The starting design is a 63-residue minibinder that rests its first helix and third strand against a META domain protein from Shimia thalassica.

Target sequence: MLKSFLASAALATCGVVGAASYAAADTVSGTATYLERMAVIPGSVLEVKLVDVSRADAPAITMSSQRMSLKRVPQPFELTYDATLIDERMRYNIEASVTFKGKLLFRNTSAHPVLTQGNGNTVEVVMQKVSTPAKETPDFDGTTWEAFELGGRMLVSDIKPVVTFAEGGVGVYAGCNRFRGPVEVGPETMSFKGPMAGTLMACPAPYDKLEKTVLKELEKVTGYVMNEESLALTNKNGVTVMRLAKQK

Starting binder: MIIYVRNDRDLNRALRDLARRPRRDPVTIFMPRRRNGDDDFDFDEEDARRGRGYERFVVPWFN

Co-folded model of the target and the binder:
Amino acid sequence: MLKSFLASAALATCGVVGAASYAAADTVSGTATYLERMAVIPGSVLEVKLVDVSRADAPAITMSSQRMSLKRVPQPFELTYDATLIDERMRYNIEASVTFKGKLLFRNTSAHPVLTQGNGNTVEVVMQKVSTPAKETPDFDGTTWEAFELGGRMLVSDIKPVVTFAEGGVGVYAGCNRFRGPVEVGPETMSFKGPMAGTLMACPAPYDKLEKTVLKELEKVTGYVMNEESLALTNKNGVTVMRLAKQK
Amino acid sequence: MIIYVRNDRDLNRALRDLARRPRRDPVTIFMPRRRNGDDDFDFDEEDARRGRGYERFVVPWFN
Repeated sequence: MLKSFLASAALATCGVVGAASYAAADTVSGTATYLERMAVIPGSVLEVKLVDVSRADAPAITMSSQRMSLKRVPQPFELTYDATLIDERMRYNIEASVTFKGKLLFRNTSAHPVLTQGNGNTVEVVMQKVSTPAKETPDFDGTTWEAFELGGRMLVSDIKPVVTFAEGGVGVYAGCNRFRGPVEVGPETMSFKGPMAGTLMACPAPYDKLEKTVLKELEKVTGYVMNEESLALTNKNGVTVMRLAKQK
Repeated sequence: MIIYVRNDRDLNRALRDLARRPRRDPVTIFMPRRRNGDDDFDFDEEDARRGRGYERFVVPWFN
């Protein structure tokens, strides 16, 4: 028996101009543009949303939305909404964004109020190029991580592989030999490319297979996802190849 | 080729240097089991060869 708390609200489409009479529908019109000297990339999609932003401590509520091909800038738009849902005491903004192949390229960074509080139903929306702020590289130095999942399978052995980051290198121990190698870490990238120096003990099964598997999976790593207590190492396709818990 | 390192920092530096080199013959690296500080300590080559007081790492190279 499965119970789901997941709000998979992939159906959070715009507010419905439903069976409301023709007289209940109204529009917000305007243009969406950006000031950067960049040609429009063919296949770019503009999304324009009318949002209720009245509650500062809650997510904005989408009242209406529209997606269209971005053909030029300024791009004209006309967004229909259900006028019966507008409360004169509330605050409403237009939000605009541009994506290309699912990647966000532009969005407005300033408010564009409409409809209430002395604002009209026409707006010029200026979007800014999404600049990814330089993400900080976490400091892995001095941390030790115990693997509990390897190659998509939970580890049930008495010995859990341990990965230790120190002095720009990595140490690996899976119950038998000890390995040392270089590691390169960036804001979202990680690589264990380079020679792994190891001791040469003869390892009984299953530890010989375990340590070989650990090293093989580390070779596939190109990235990572982490929080305060857990680390997931991912391959070039974003698939997790190892999950680790921070050792206290 | 045989390399002696004093501590983890020196080991990691040597491994980074080796990663930048063309692949060659295997490399053996000896490190004292008790970390030496920045002070000079006599490396005892005979003890290292016999595995007394040193940990031995091997870096395999592939053609």

Residues numbered up to 63 below are the binder's, and higher numbers are the target's. On the helix, Asp8 forms a salt bridge with Arg180, Leu11 and Leu15 lean on the same arginine, and Asn12 and Arg16 hydrogen-bond to the target backbone. On the strand, Val58 pairs its backbone with Gly198, while Phe57 and Val59 cover the neighboring surface. All structures and binding outcomes here are computed, and none has been tested by experiment.

The N12H/F62M variant is predicted to bind on par with the starting design, which remains the baseline. In the helix, His12 trades asparagine's hydrogen bonds to the backbone of Ala166 and Glu167 for bonds to that of Glu167 and Gly169. Loop position 62 has no stable contact with either side chain.

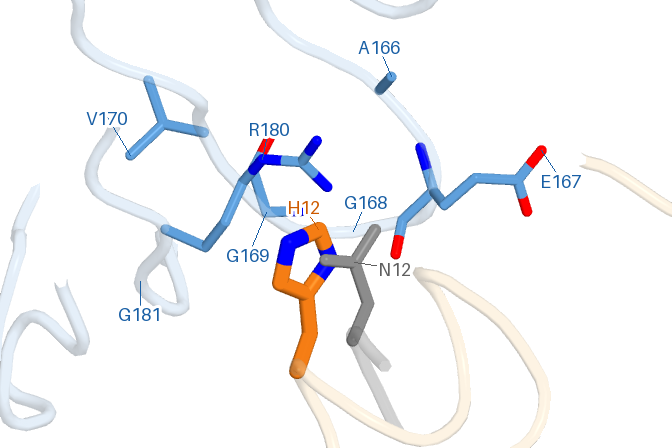
N12H is shown near target Ala166, Glu167 and Gly169, with the old side chain gray, the new one orange and target residues blue. Here and below, any dashes link polar atoms that lie close in one sampled model; the text counts only contacts that most of the models share.

Predicted affinity following F62M alone turns out essentially unchanged. Methionine reaches Pro195 where phenylalanine had no lasting partner, but this contact appears to add little, and the edit is not kept.

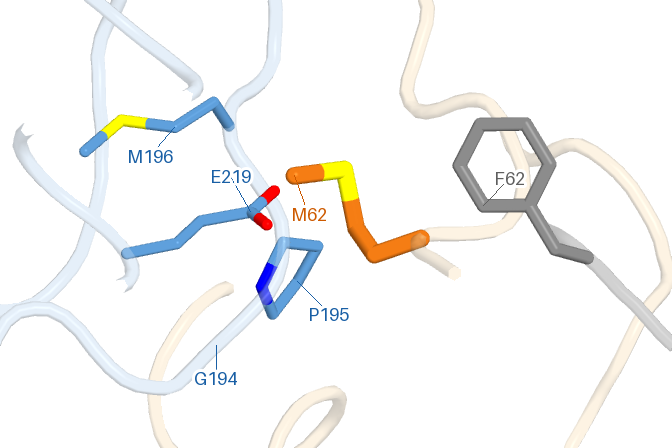
F62M is shown near target Gly194, Pro195 and Met196, with the old binder laid onto the new pose.

Put simply, L15I is expected to leave the binder sticking much as before. Both side chains touch Arg180 from the helix, and isoleucine exchanges Gly181 for Ala197. Arg16 loses its bonds to Val183 and Glu184, while Phe62 meets Gly194. Gains and losses may cancel, and the baseline stands.

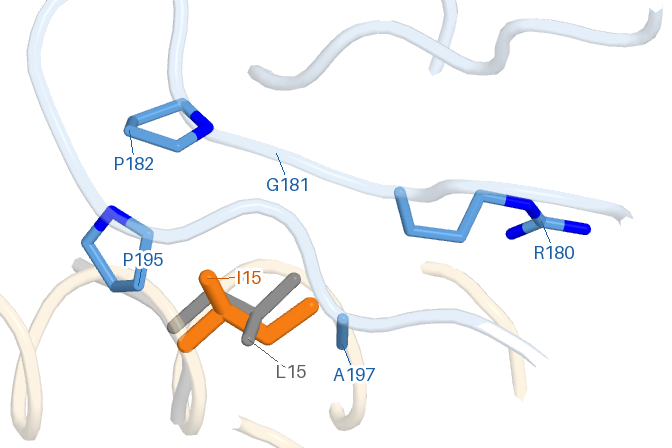
L15I is shown with target Arg180, Gly181 and Ala197.

The N12H/P60M variant is predicted to bind far more strongly, and it becomes the baseline. Pro60, in the third strand, only grazes Met196, whereas Met60 makes a backbone hydrogen bond with it and lies against Phe179. Proline lacks an amide hydrogen, so replacing it plausibly extends the strand pairing. His12 keeps a bond to the Glu167 backbone and touches Gly169 and Gly181. Although N12H brought no gain alongside F62M, P60M is not tested alone, so the credit belongs to the pair.

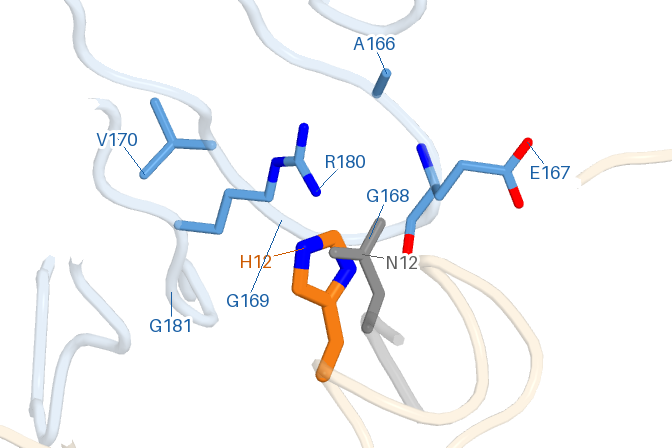
N12H is shown with target Glu167, Gly169 and Gly181.

Modeled affinity following L15I on this baseline turns out higher, and the edit is kept. Leu15 here sits over Pro182, Pro195 and Ala197, while Ile15 settles against Arg180, Gly181 and Ala197. His12 gains Val170 and Arg180 but gives up its hydrogen bond. Isoleucine, branched close to the backbone, may seat the helix better, though evidently only with the preceding edits in place.

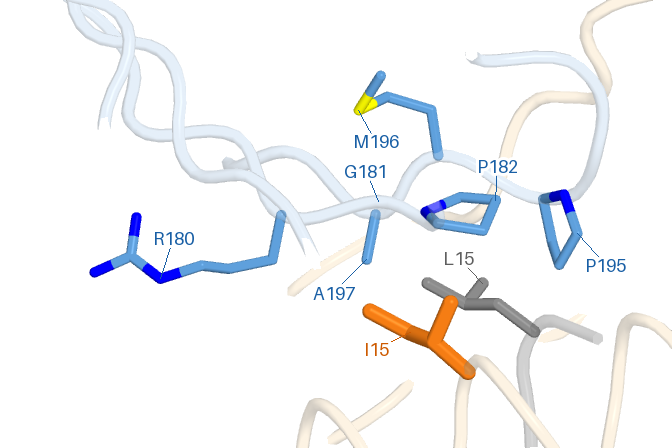
L15I is shown among target Arg180, Gly181, Pro182, Pro195 and Ala197.

In short, P22G/F62M is predicted to leave the binder's hold about the same, and neither edit is retained. Loop position 22 makes no stable contact before or after. Phe62 by now lies against Phe192, Lys193, Met196, Leu215 and Glu219. Methionine drops Phe192 and Leu215, adds Leu218 and preserves the backbone bond to Gly194, apparently an even exchange.

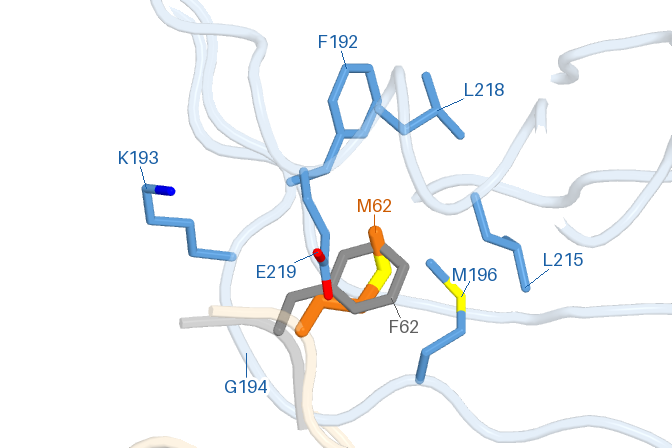
F62M is shown with target Phe192, Met196, Leu215 and Leu218.

The I29V variant is expected to bind more weakly than the baseline and is set aside. Ile29, in the second strand, just brushes Ala197, and the shorter valine has no regular contact. So faint a touch hardly explains the result, and the missing methyl group may matter within the binder's own fold.

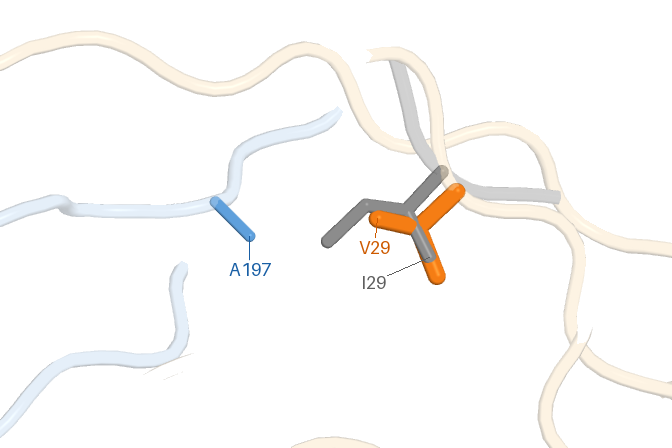
I29V is shown beside target Ala197.

Computed affinity following I15L/E46D turns out lower, so the baseline holds. Leucine moves off Arg180 and Gly181 and back onto Pro182 and Pro195, and His12 lets go of Val170 and Arg180. Position 46, in the second helix, engages the target in neither form. The pattern reverses the earlier isoleucine gain, although a contribution from E46D cannot be excluded.

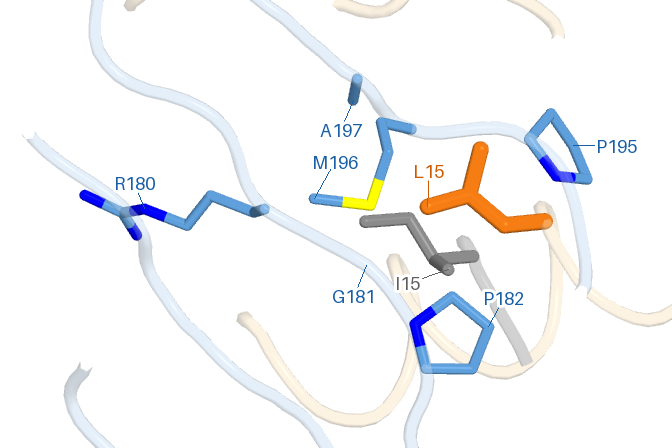
I15L is shown with target Arg180, Gly181, Pro182 and Pro195.

Put simply, D8L/M60L/W61N is predicted to make the binder stick far less tightly, and it is discarded. Leu8 still touches Arg180 but cannot form aspartate's salt bridge. In the strand, Leu60 retains methionine's partners and backbone bond, while the small, polar Asn61 abandons the Gly194 and Pro195 surface that tryptophan covers. The lost charge pair and ring contact are both plausible causes, but their effects cannot be separated.

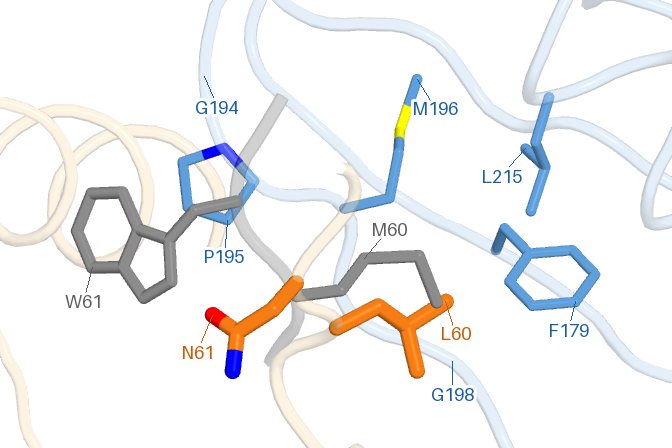
M60L and W61N are shown with target Phe179, Gly194, Pro195 and Met196.

The D8Q/F57S variant is predicted to show much weaker binding than the baseline, which stays. Neutral Gln8 no longer holds Arg180, and Ser57 merely skims the target where the phenyl ring lies across Ala197, Gly198 and Thr199. The binder shifts position, and Arg9 loses its salt bridge to Glu167. Weakening helix and strand together may be what unseats it.

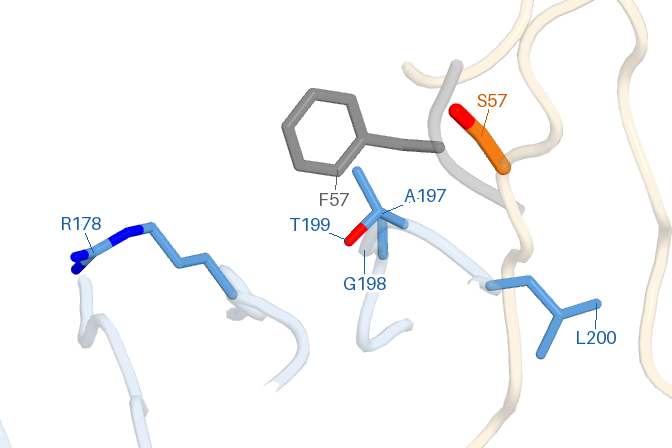
F57S is shown with target Ala197, Gly198, Thr199 and Leu200.

Predicted affinity following I15F turns out lower, and isoleucine remains. Phenylalanine keeps Arg180, Gly181 and Ala197 and adds Pro182 and Pro195, yet Arg9 and His12 lose contact with Glu167, and Asp8 comes close to that like charge. The ring probably takes up too much room, gaining local contact at the expense of the rest of the helix.

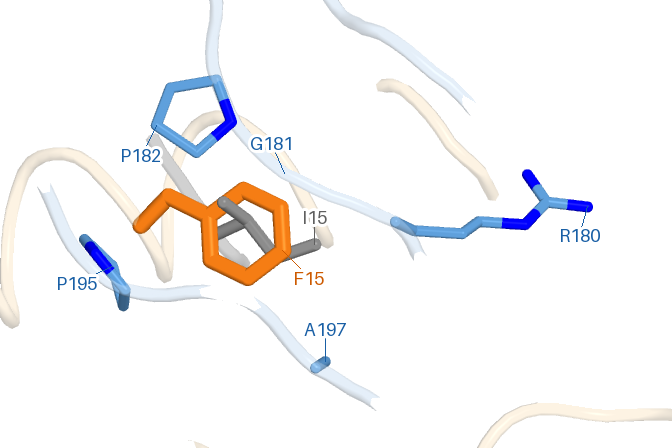
I15F is shown among target Arg180, Gly181, Pro182, Pro195 and Ala197.

In plain terms, Y4F/T28V/F62M is expected to make the binder stick more tightly, and all three edits enter the baseline. Met62 trades Phe192 for Leu218, this time keeping Leu215, and Met60 gains Leu200. Positions 4 and 28, in the first and second strands, each shed a hydroxyl without engaging the target. Since F62M brought no gain in earlier variants, these two may help through the binder's fold, but no single edit can be credited.

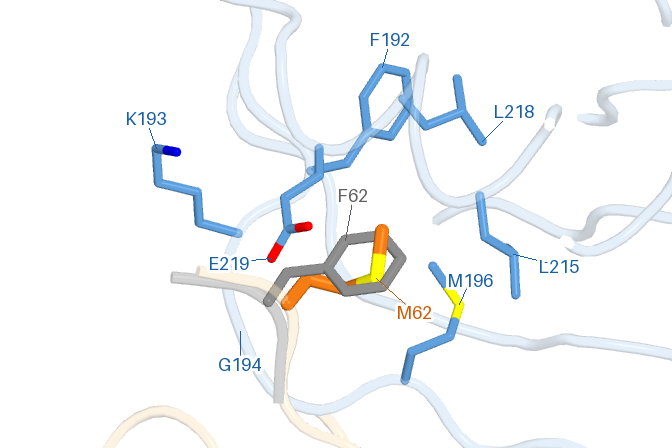
F62M is shown with target Phe192, Met196, Leu215, Leu218 and Glu219.

The I15L variant is expected to bind more weakly than this new baseline and is dropped. Leucine again leaves Arg180 and Gly181 for Pro182, and Asp8, Arg9 and His12 each lose some packing. His12 and Arg16 gain hydrogen bonds to the target backbone, apparently without compensating. Because this lone edit swaps two isomers, the difference points to side-chain shape.

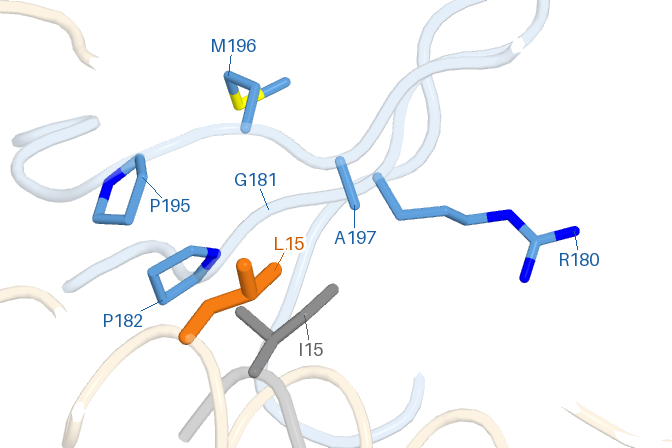
I15L is shown beside target Arg180, Gly181 and Pro182.

Modeled affinity following F57I turns out lower, so phenylalanine is retained. Isoleucine still meets Ala197 and Gly198 but misses Thr199, and Met60 slips off Leu200. Hydrophobicity alone seems insufficient here, perhaps because a flat ring covers this stretch better than a branched chain.

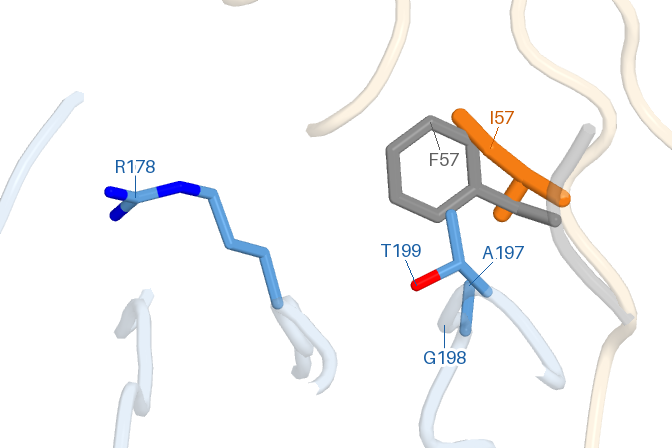
F57I is shown with target Ala197, Gly198 and Thr199.

Put simply, I15D is predicted to make the binder stick far less tightly, and it is not adopted. Ile15 nestles among Arg180, Gly181, Pro195 and Ala197, but with aspartate the binder cannot be placed reliably, so there are no new contacts to compare. Burying a carboxylate in this largely nonpolar patch is probably costly, even with an arginine nearby.

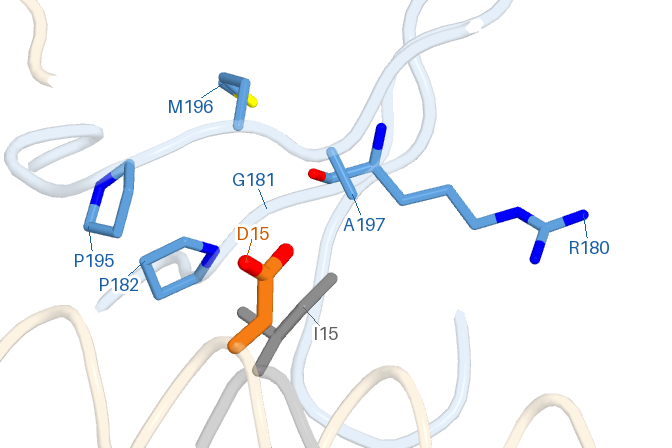
I15D is shown with target Arg180, Gly181, Pro195 and Ala197.

The H12R/F57Y/M60I variant is predicted to show weaker binding, leaving the baseline in place. Arg12 forms a salt bridge with Glu167, but it forfeits histidine's packing against Gly169, Val170 and Arg180 and brings positive charge near that arginine. Tyr57 keeps phenylalanine's partners. Ile60 preserves the backbone bond while losing side-chain contact with Phe179 and Met196. The contacts suggest costs at positions 12 and 60, though none of the edits is isolated.

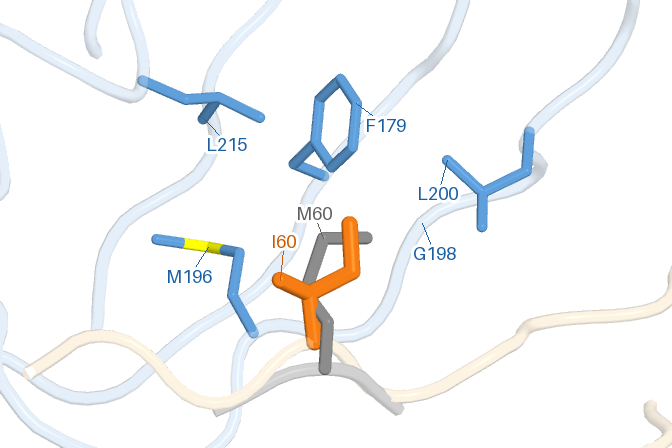
M60I is shown with target Phe179, Met196 and Leu200.

The best design overall carries Y4F/N12H/L15I/T28V/P60M/F62M. Its interface is modeled with confidence, and it is predicted to bind far more strongly than the starting design.

Final binder: MIIFVRNDRDLHRAIRDLARRPRRDPVVIFMPRRRNGDDDFDFDEEDARRGRGYERFVVMWMN

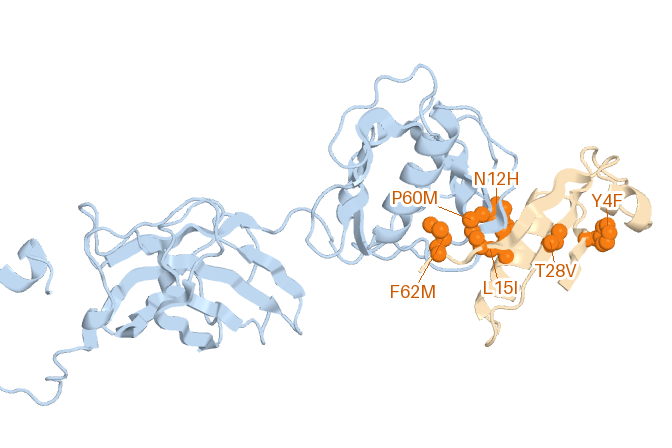
The whole final complex is shown with the target pale blue, the binder pale orange and the side chains that differ from the start as orange spheres.

Against this target, the predictions favor a helix seated over Arg180 together with a strand and adjoining loop whose backbone pairs with Gly198, Met196 and Gly194 through binder positions 58, 60 and 62. The clearest side-chain preferences are isoleucine at 15, once the rest of the interface is in place, and phenylalanine at 57. Combined edits suggest, less firmly, an acid at 8 facing Arg180, histidine at 12, a long nonpolar chain such as methionine at 60 reaching Phe179, and tryptophan at 61 over Pro195. Position 62 accepts either phenylalanine or methionine.

The predictions argue against leucine, phenylalanine and especially aspartate at 15, against losing the ring at 57, and against shortening Ile29. More tentatively, they disfavor arginine at 12 and proline or isoleucine at 60. An added contact or hydrogen bond is not enough by itself, and the favored side chains are those that fit while letting their neighbors stay seated.